Engineer: The target is a PaaI family thioesterase from Cellvibrionales: MMNPESFNKDDQDNLPGLLGIKVLEVGKSRLVAKLDVTRKHMAINGYLHAGSVISLADSSAGYGCMANLPEDATGFTTIEIKSNLLGTVTKGTVRCVASCIHSGRTTQIWECEVISEDSKKMLAKFSCTQLILYR

The starting nanobody, numbered sequentially along its chain, is: QVQLVESGGGLVQAGGSLRLSCAASGSIPSVNIMGWYRQAPGKQRELVAAITVDGTTKYADSVKGRFTISRDNAKNTVYLQMNSLKPGDTAVYYCNLRLFRGSIVDRYWGQGTQVTVSS

Backbone model:
């Protein structure tokens, strides 16, 4: 299976790296990532910005798709994202579990649960559709 | 640009051993898979072995127990140790690199190195 640290290294200078997103586990049809909340993740109201949560989930689903691509695929592109924001935090670690709920030849559907590590509170439910590309 | 340079092929008696090497150069993301394929005359190219950065391996059934794939991540180099060679292993062996640039997968092939196993 692909190494979590390879994902982290490759994106350290891109948006996931800017936000401190770290892949922790790469499994079969499952990926776990986290971020440690800082002031730069917050909205002006003092709560975690929705974009920080969505970025964590989107990155996790994208990495999951990368690790689960058909052997003959040339890539994928995200064609749909939906997120329900259900809670918030002001500090601590936020964990995302991405699960592949459908893996066909031309599409994959990934769902993410975003939770506070400390309180176990659900912060978001996220779903996306990846269109799988071929030559 | 990524380039793959293979070495180590040649002529060997049945039962003998060879070690193939393939060095990848250029801008190579850390998420990648290196491997070896082979193609005998008149046959389709087939997977021999593949290895991930973390060392997870996959082998064709016809080579399990005889061939060992390994890699040196610092040098971006993959090796294929081929033991107990048989005439049926005669083929051109190609190094393969599959690398992941986010949502884009790039594939590179070496020029091939001939392995000939005499009876």
């Amino acid at each position: 299976m692909m190494n979590p640290e390879s994902f982290n290294k490759d994106d350290q200078d891109n948006l996931p790296g800017l936000l401190g997103i770290k892949v922790l586990e790469v499994g079969k049809s499952r990926l776990v990532a986290k971020l440690d909340v800082t002031r730069k993740h917050m909205a002006i109201n003092g709560y975690l910005h929705a974009g920080s949560v969505i970025s964590l989930a989107d990155s996790s689903a994208g990495y999951g798709c990368m690790a689960n691509l058909p052997e003959d695929a040339t890539g994928f592109t995200t064609i749909e994202i939906k997120s329900n924001l259900l809670g918030t935090v002001t500090k601590g670690t936020v964990r995302c579990v991405a699960s592949c709920i459908h893996s066909g030849r031309t599409t994959q559907i990934w769902e993410c649960e975003v939770i506070s590590e400390d309180s176990k509170k659900m912060l978001a439910k996220f779903s996306c559709t990846q269109l799988i590309l071929y030559r | 640009q990524v380039q793959l340079v293979e070495s180590g092929g040649g002529l060997v008696q049945a039962g003998g051993s060879l070690r193939l090497s393939c060095a990848a150069s250029g801008s190579i993301p850390s998420v990648n898979i290196m491997g070896w394929y082979r193609q005998a005359p008149g046959k389709q190219r087939e997977l021999v072995a593949a290895i991930t950065v973390d060392g997870t391996t996959k082998y064709a059934d016809s080579v399990k127990g005889r061939f060992t794939i390994s890699r040196d991540n610092a040098k971006n180099t993959v090796y294929l140790q081929m033991n107990s060679l048989k005439p049926g292993d005669t083929a051109v062996y190609y190094c393969n690199l599959r690398l992941f640039r986010g949502s884009i997968v790039d594939r590179y092939w070496g020029q091939g190195t001939q392995v000939t196993v005499s009876s």

Analyst: All structures and binding effects here are predictions from modelled interfaces, not measurements.

Engineer: Does F100->Q in the binder's CDR3 improve binding?

Analyst: No, predicted binding is far worse. The phenylalanine rests against target M2, whereas the glutamine mutant has no reliable docking position. A polar amide is probably a poor replacement for a ring beside that nonpolar methionine.

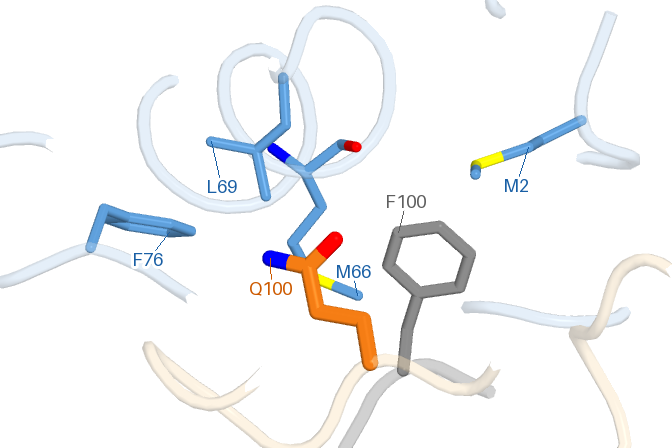
F100->Q overlaid on the earlier pose, with the old side chain gray, the new one orange, and target M2, M66, L69 and F76 blue. Only one of the repeated predictions is pictured each time, with dashes for its possible hydrogen bonds; some don't hold up in repeat predictions, and the text doesn't count them.

Engineer: Do P29->S in CDR1 and D54->E in CDR2 give the target a stronger partner than the reference, our best design so far?

Analyst: No, a weaker one is predicted. Position 29 only grazes target D10 either way. The longer glutamate keeps contact with target N3, adds a hydrogen bond to its backbone and reaches M2. Those gains don't explain the decline, and the starting design remains the reference.

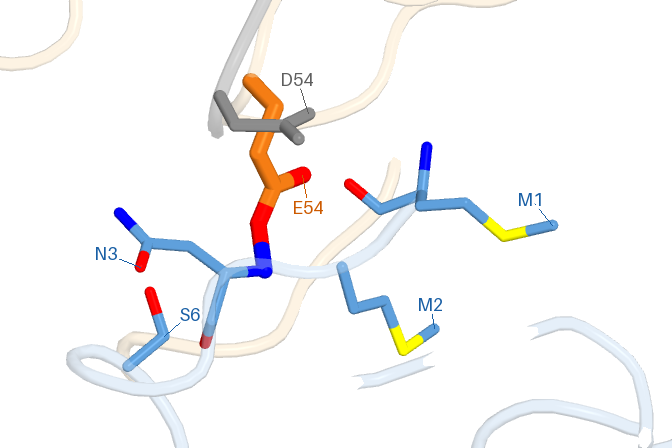
D54->E beside target M1, M2, N3 and S6.

Engineer: Is the CDR3 mutant V105->A going to bind worse?

Analyst: No, it is predicted to bind better, and becomes the reference. Like valine, alanine lies against target T74 and shares a backbone hydrogen bond with it. Binder R98 gains a hydrogen bond to target A73's backbone, and binder R107 a salt bridge to target E71. The smaller side chain may let the loop settle more favorably.

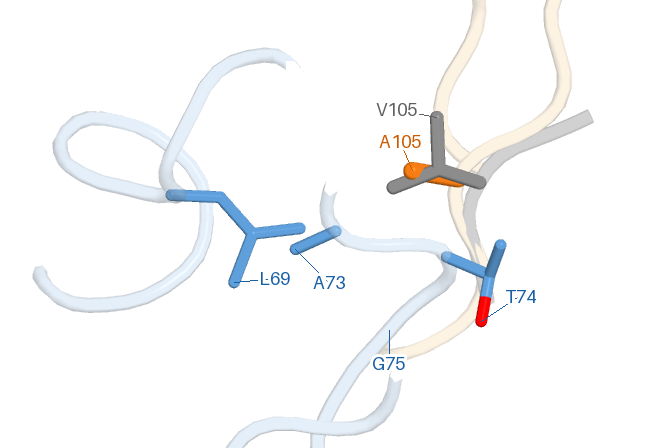
V105->A beside target L69, A73, T74 and G75.

Engineer: Is S30->R in CDR1 likely to gain or lose affinity?

Analyst: It is expected to lose affinity. Arginine reaches target K9 and forms a salt bridge with D10, but serine's side-chain hydrogen bond to D10 and backbone bond to target S6 disappear. The new charge pair may not repay those losses.

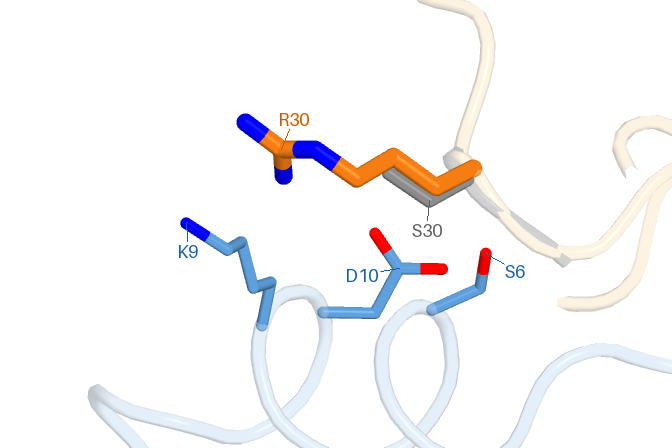
S30->R beside target S6, K9 and D10.

Engineer: Does F100->S make the nanobody bind better?

Analyst: No, modelled binding falls sharply. The ring that meets target M2 is gone, and the mutant cannot be placed with confidence. As with glutamine, this suggests a need for nonpolar bulk here.

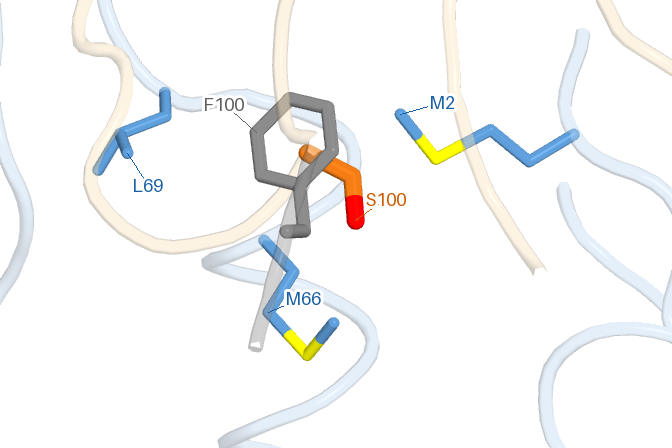
F100->S overlaid on the earlier pose, near target M2, M66 and L69.

Engineer: Does I104->L in CDR3 make a stronger partner?

Analyst: No, the prediction is an equivalent one, so isoleucine stays. Both isomers only brush target T74 and G75, which may be why moving the branch matters little.

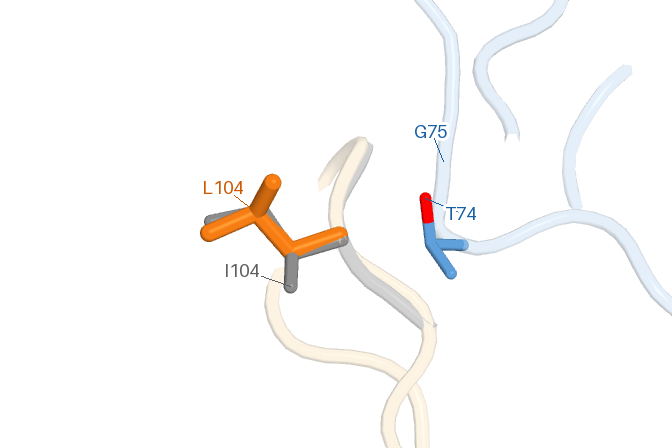
I104->L beside target T74 and G75.

Engineer: Will the mutant combining D54->E, R98->D and S103->R bind worse?

Analyst: Yes, far worse in the prediction, with no dependable bound arrangement. In the reference, binder D54 touches target N3, S103 pairs with target F76's backbone, and R98 bonds to the backbone of target P70, E71 and A73. R98 also forms a salt bridge with E71, so aspartate could turn attraction into repulsion, though its effect isn't isolated.

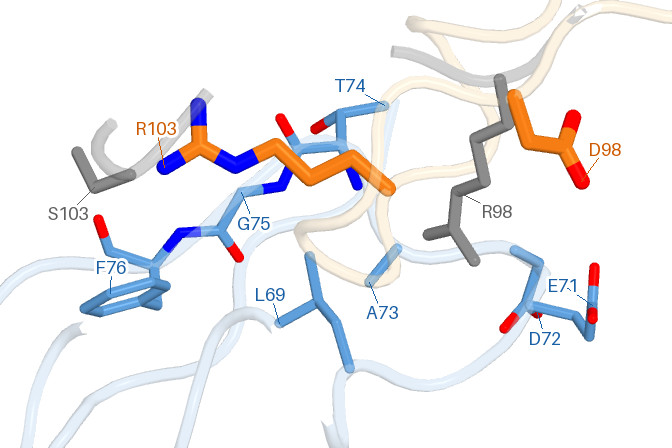
S103->R and R98->D overlaid on the earlier pose, near target L69 and E71 through F76.

Engineer: Should A105->S gain or lose affinity?

Analyst: Probably neither; computed affinity holds, and alanine stays. Serine keeps the backbone bond to target T74 but loses the packing there, while binder R98 loses its bond to target E71's backbone. Either small side chain seems acceptable.

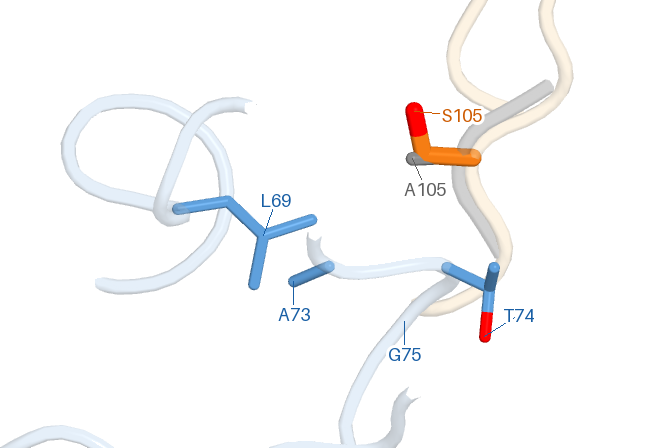
A105->S beside target L69, A73, T74 and G75.

Engineer: Does V31->A in CDR1 improve binding?

Analyst: No, predicted binding is much weaker. Valine nestles against target M2, S6 and F7, while alanine keeps only the backbone bond to D10. Trimming it probably leaves this largely nonpolar patch unfilled. New contacts from binder Y37 and R107 to target E71 don't make up the difference.

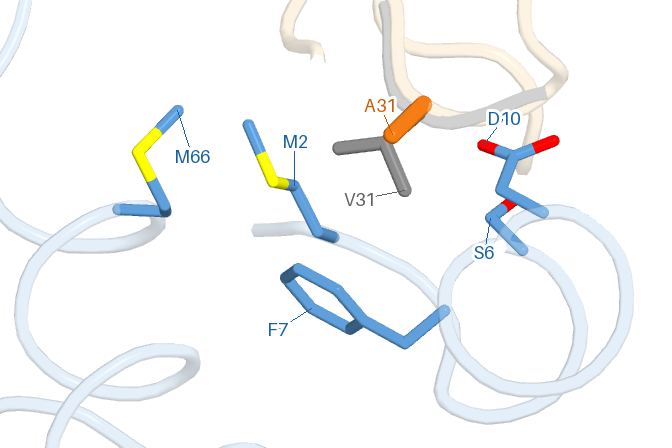
V31->A beside target M2, S6, F7, D10 and M66.

Engineer: Do V31->L, G102->S and S103->R together make a stronger partner?

Analyst: No, a weaker one, as modelled. Leucine retains valine's contacts, and position 102 loses a faint touch on target F76. Arginine keeps the backbone pairing with F76 but trades serine's additional hydrogen bond there for a salt bridge to target D58 and a bond to T78. The contacts don't reveal which substitution costs most.

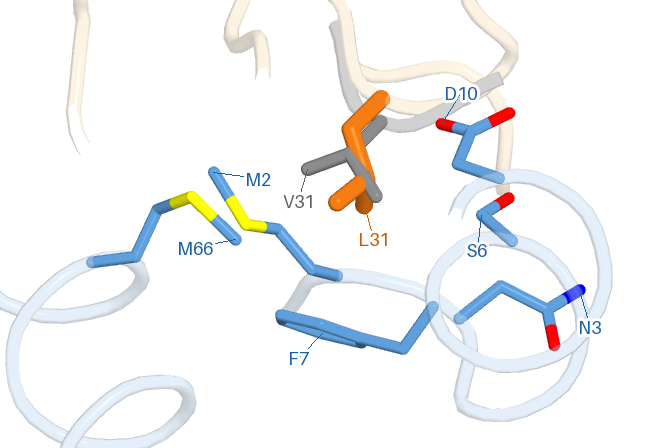
V31->L beside target M2, N3, S6, F7, D10 and M66.

Engineer: Is R107->K in CDR3 going to weaken binding?

Analyst: No, predicted binding is about equal, and arginine stays. Lysine preserves the positive charge and the hydrogen bond to target E71's backbone. It loses the salt bridge, which therefore seems dispensable.

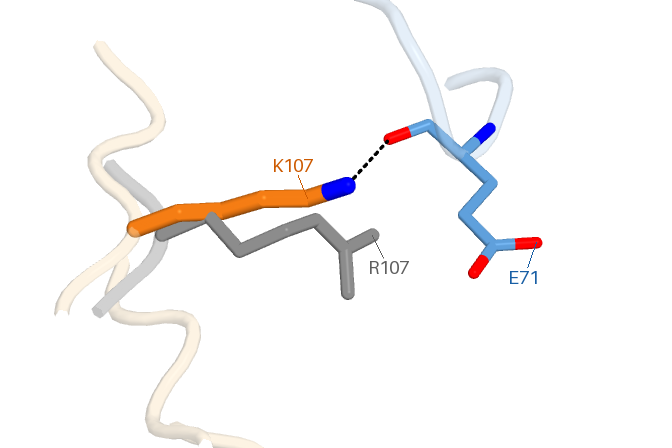
R107->K beside target E71.

Engineer: Is V31->I with T56->D likely to gain or lose affinity?

Analyst: A loss is predicted. Isoleucine keeps valine's contacts, and in CDR2 aspartate hydrogen-bonds to the backbone of target M1, which threonine only skims. Binder D54 gains a bond to target N3, while binder S30 loses its backbone bond to target S6. Extra bulk might shift CDR1, or the added charge might be costly; this pair cannot tell us which.

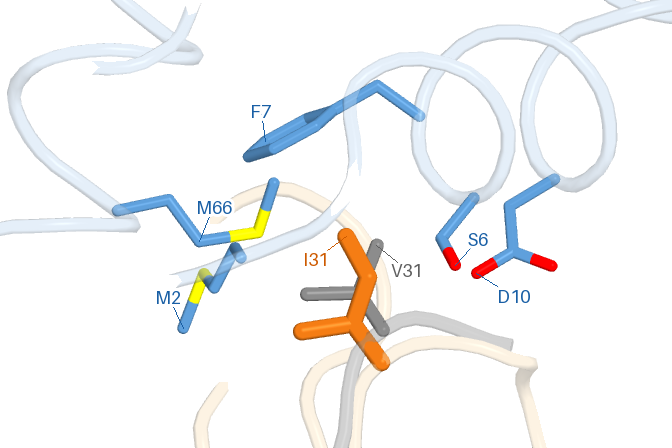
V31->I beside target M2, S6, F7, D10 and M66.

Engineer: Do S30->R, V53->D and I104->L together improve binding?

Analyst: Yes, predicted binding rises, and all three enter the reference. In CDR2, valine hardly reaches target S6, whereas aspartate hydrogen-bonds to S6 and to N3's backbone. Binder D54 also gains contact with target M2. R30 gives up serine's bond to S6 and lies near the like-charged target K9, while L104 stays peripheral. Alone, S30->R is unfavorable and I104->L neutral, so the aspartate's bonds are a plausible explanation, but the gain is established only for the combination.

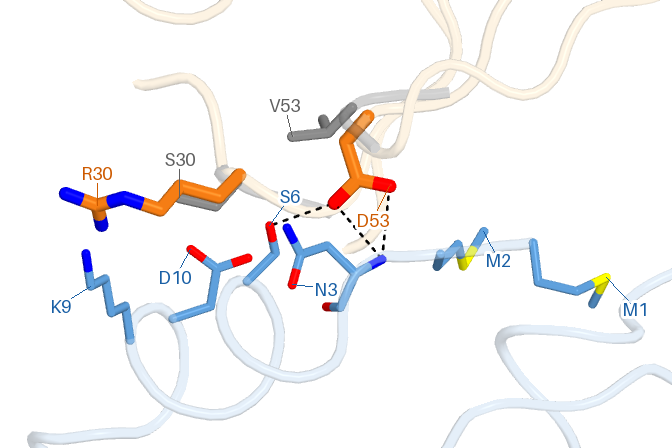
S30->R and V53->D beside target M1, M2, N3, S6, K9 and D10.

Engineer: Do M34->Y and D54->S give the target a stronger partner?

Analyst: Yes, a stronger one is predicted, and both carry forward. Position 34 in CDR1 has no lasting target contact either way. Where D54 leans on target M1, M2 and N3, serine hydrogen-bonds to M1's backbone and still touches N3. Binder D53 gains packing against M2, and binder T52 loses it against M1. Removing a negative charge beside D53 may help, though tyrosine could also act indirectly.

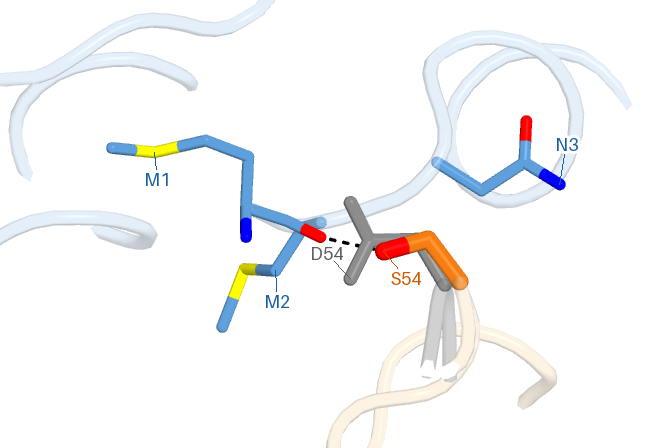
D54->S beside target M1, M2 and N3.

Engineer: Will F100->I with S103->V bind worse?

Analyst: Yes, computed binding is far worse, and no convincing complex emerges. In this reference, F100 sits among target M2, M66 and L69, while S103 bonds to target F76's backbone. Isoleucine lacks the broad ring and valine lacks the hydroxyl, so either could be responsible.

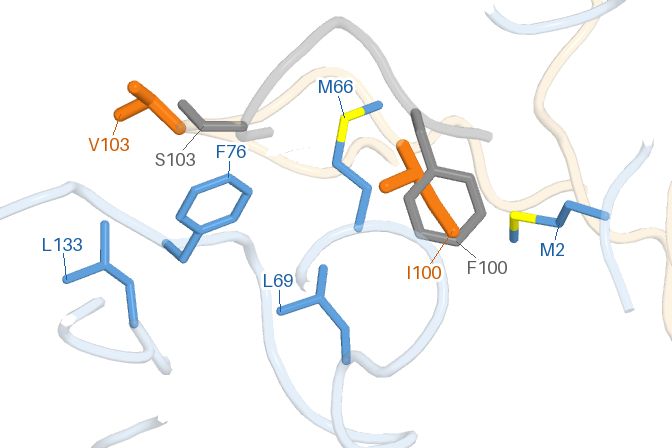
S103->V and F100->I beside target M2, M66, L69, F76 and L133.

Engineer: Would G102->L, A105->S and R107->E together gain or lose affinity?

Analyst: They are expected to lose a great deal, leaving the binder's placement uncertain. Serine alone is tolerated at 105, opposite target T74, which casts suspicion on the others. Glutamate could repel target E71, which R107 attracts. Leucine could strain or crowd the loop where glycine just grazes target M66 and F76.

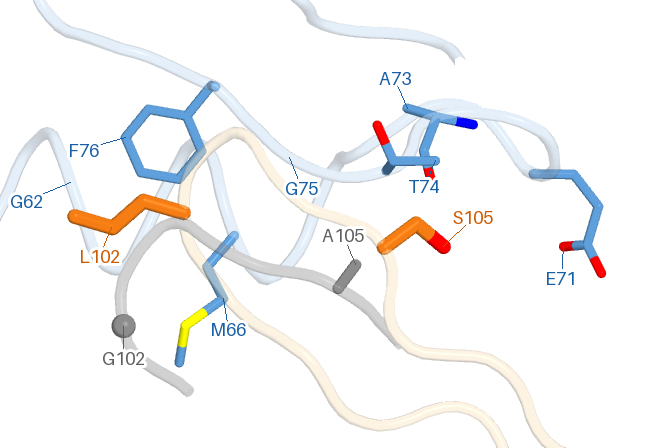
G102->L and A105->S overlaid on the earlier pose, near target G62, M66, E71 and A73 through F76.

Engineer: Do F100->H, S103->R and L104->F make binding better?

Analyst: No, it is predicted to be far worse. Histidine keeps target M2 and M66 but loses L69. R103 again reaches target D58 and T78 at the expense of a bond to F76, and F104 adds only a light touch on target L133. Binder R30 and R98 gain salt bridges, but R98 loses its bonds to the backbone of target P70 and A73. The added charge pairs apparently cannot offset poorer packing and lost hydrogen bonds.

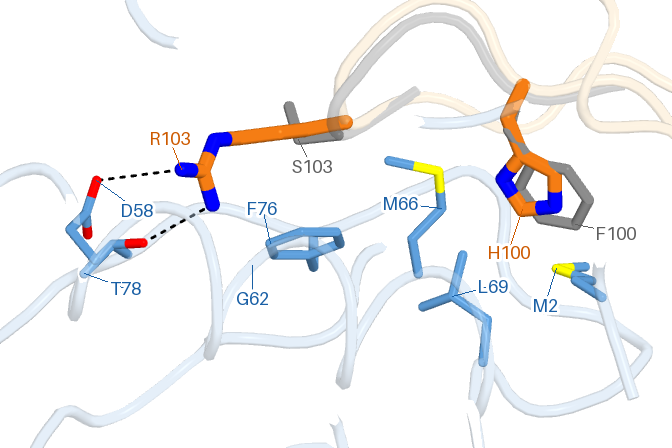
S103->R and F100->H beside target M2, D58, G62, M66, L69, F76 and T78.

Engineer: Which design is best overall?

Analyst: The one carrying S30->R, M34->Y, V53->D, D54->S, I104->L and V105->A. Its interface is confidently modelled, and it is predicted to bind far better than the start: QVQLVESGGGLVQAGGSLRLSCAASGSIPRVNIYGWYRQAPGKQRELVAAITDSGTTKYADSVKGRFTISRDNAKNTVYLQMNSLKPGDTAVYYCNLRLFRGSLADRYWGQGTQVTVSS

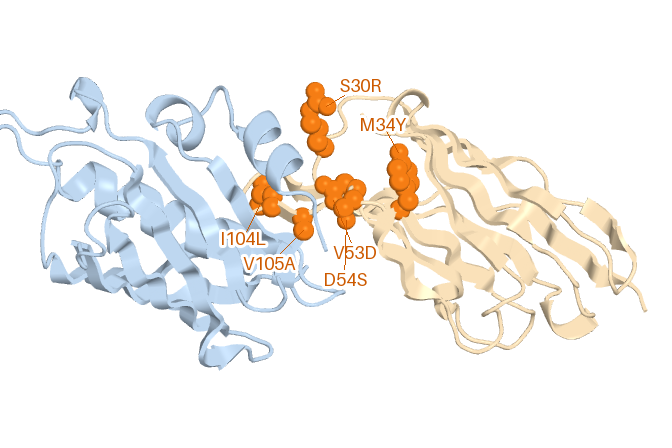
The final complex, with the target pale blue, the binder pale orange and side chains that differ from the start as orange spheres.

Engineer: What does this target want from a binder?

Analyst: The predictions favor two nonpolar anchors: binder V31 against target M2, F7 and M66, and binder F100 against target M2, M66 and L69. They favor small residues at binder 103 and 105, whose backbones pair with target F76 and T74: serine at 103, and alanine or serine at 105. Near target E71 they favor positive side chains, with arginine at 98 and arginine or lysine at 107. Short hydrogen-bonding residues, D53 and S54, appear to suit the target's N-terminus, although that evidence comes from combined substitutions.

They argue against shrinking V31 or making F100 polar. Less directly, they also discourage acidic residues at 98 or 107, glutamate at 54, and larger side chains at 31, 102 or 103. An extra salt bridge is not enough reason to keep a substitution, since several mutants gain one and still lose predicted affinity.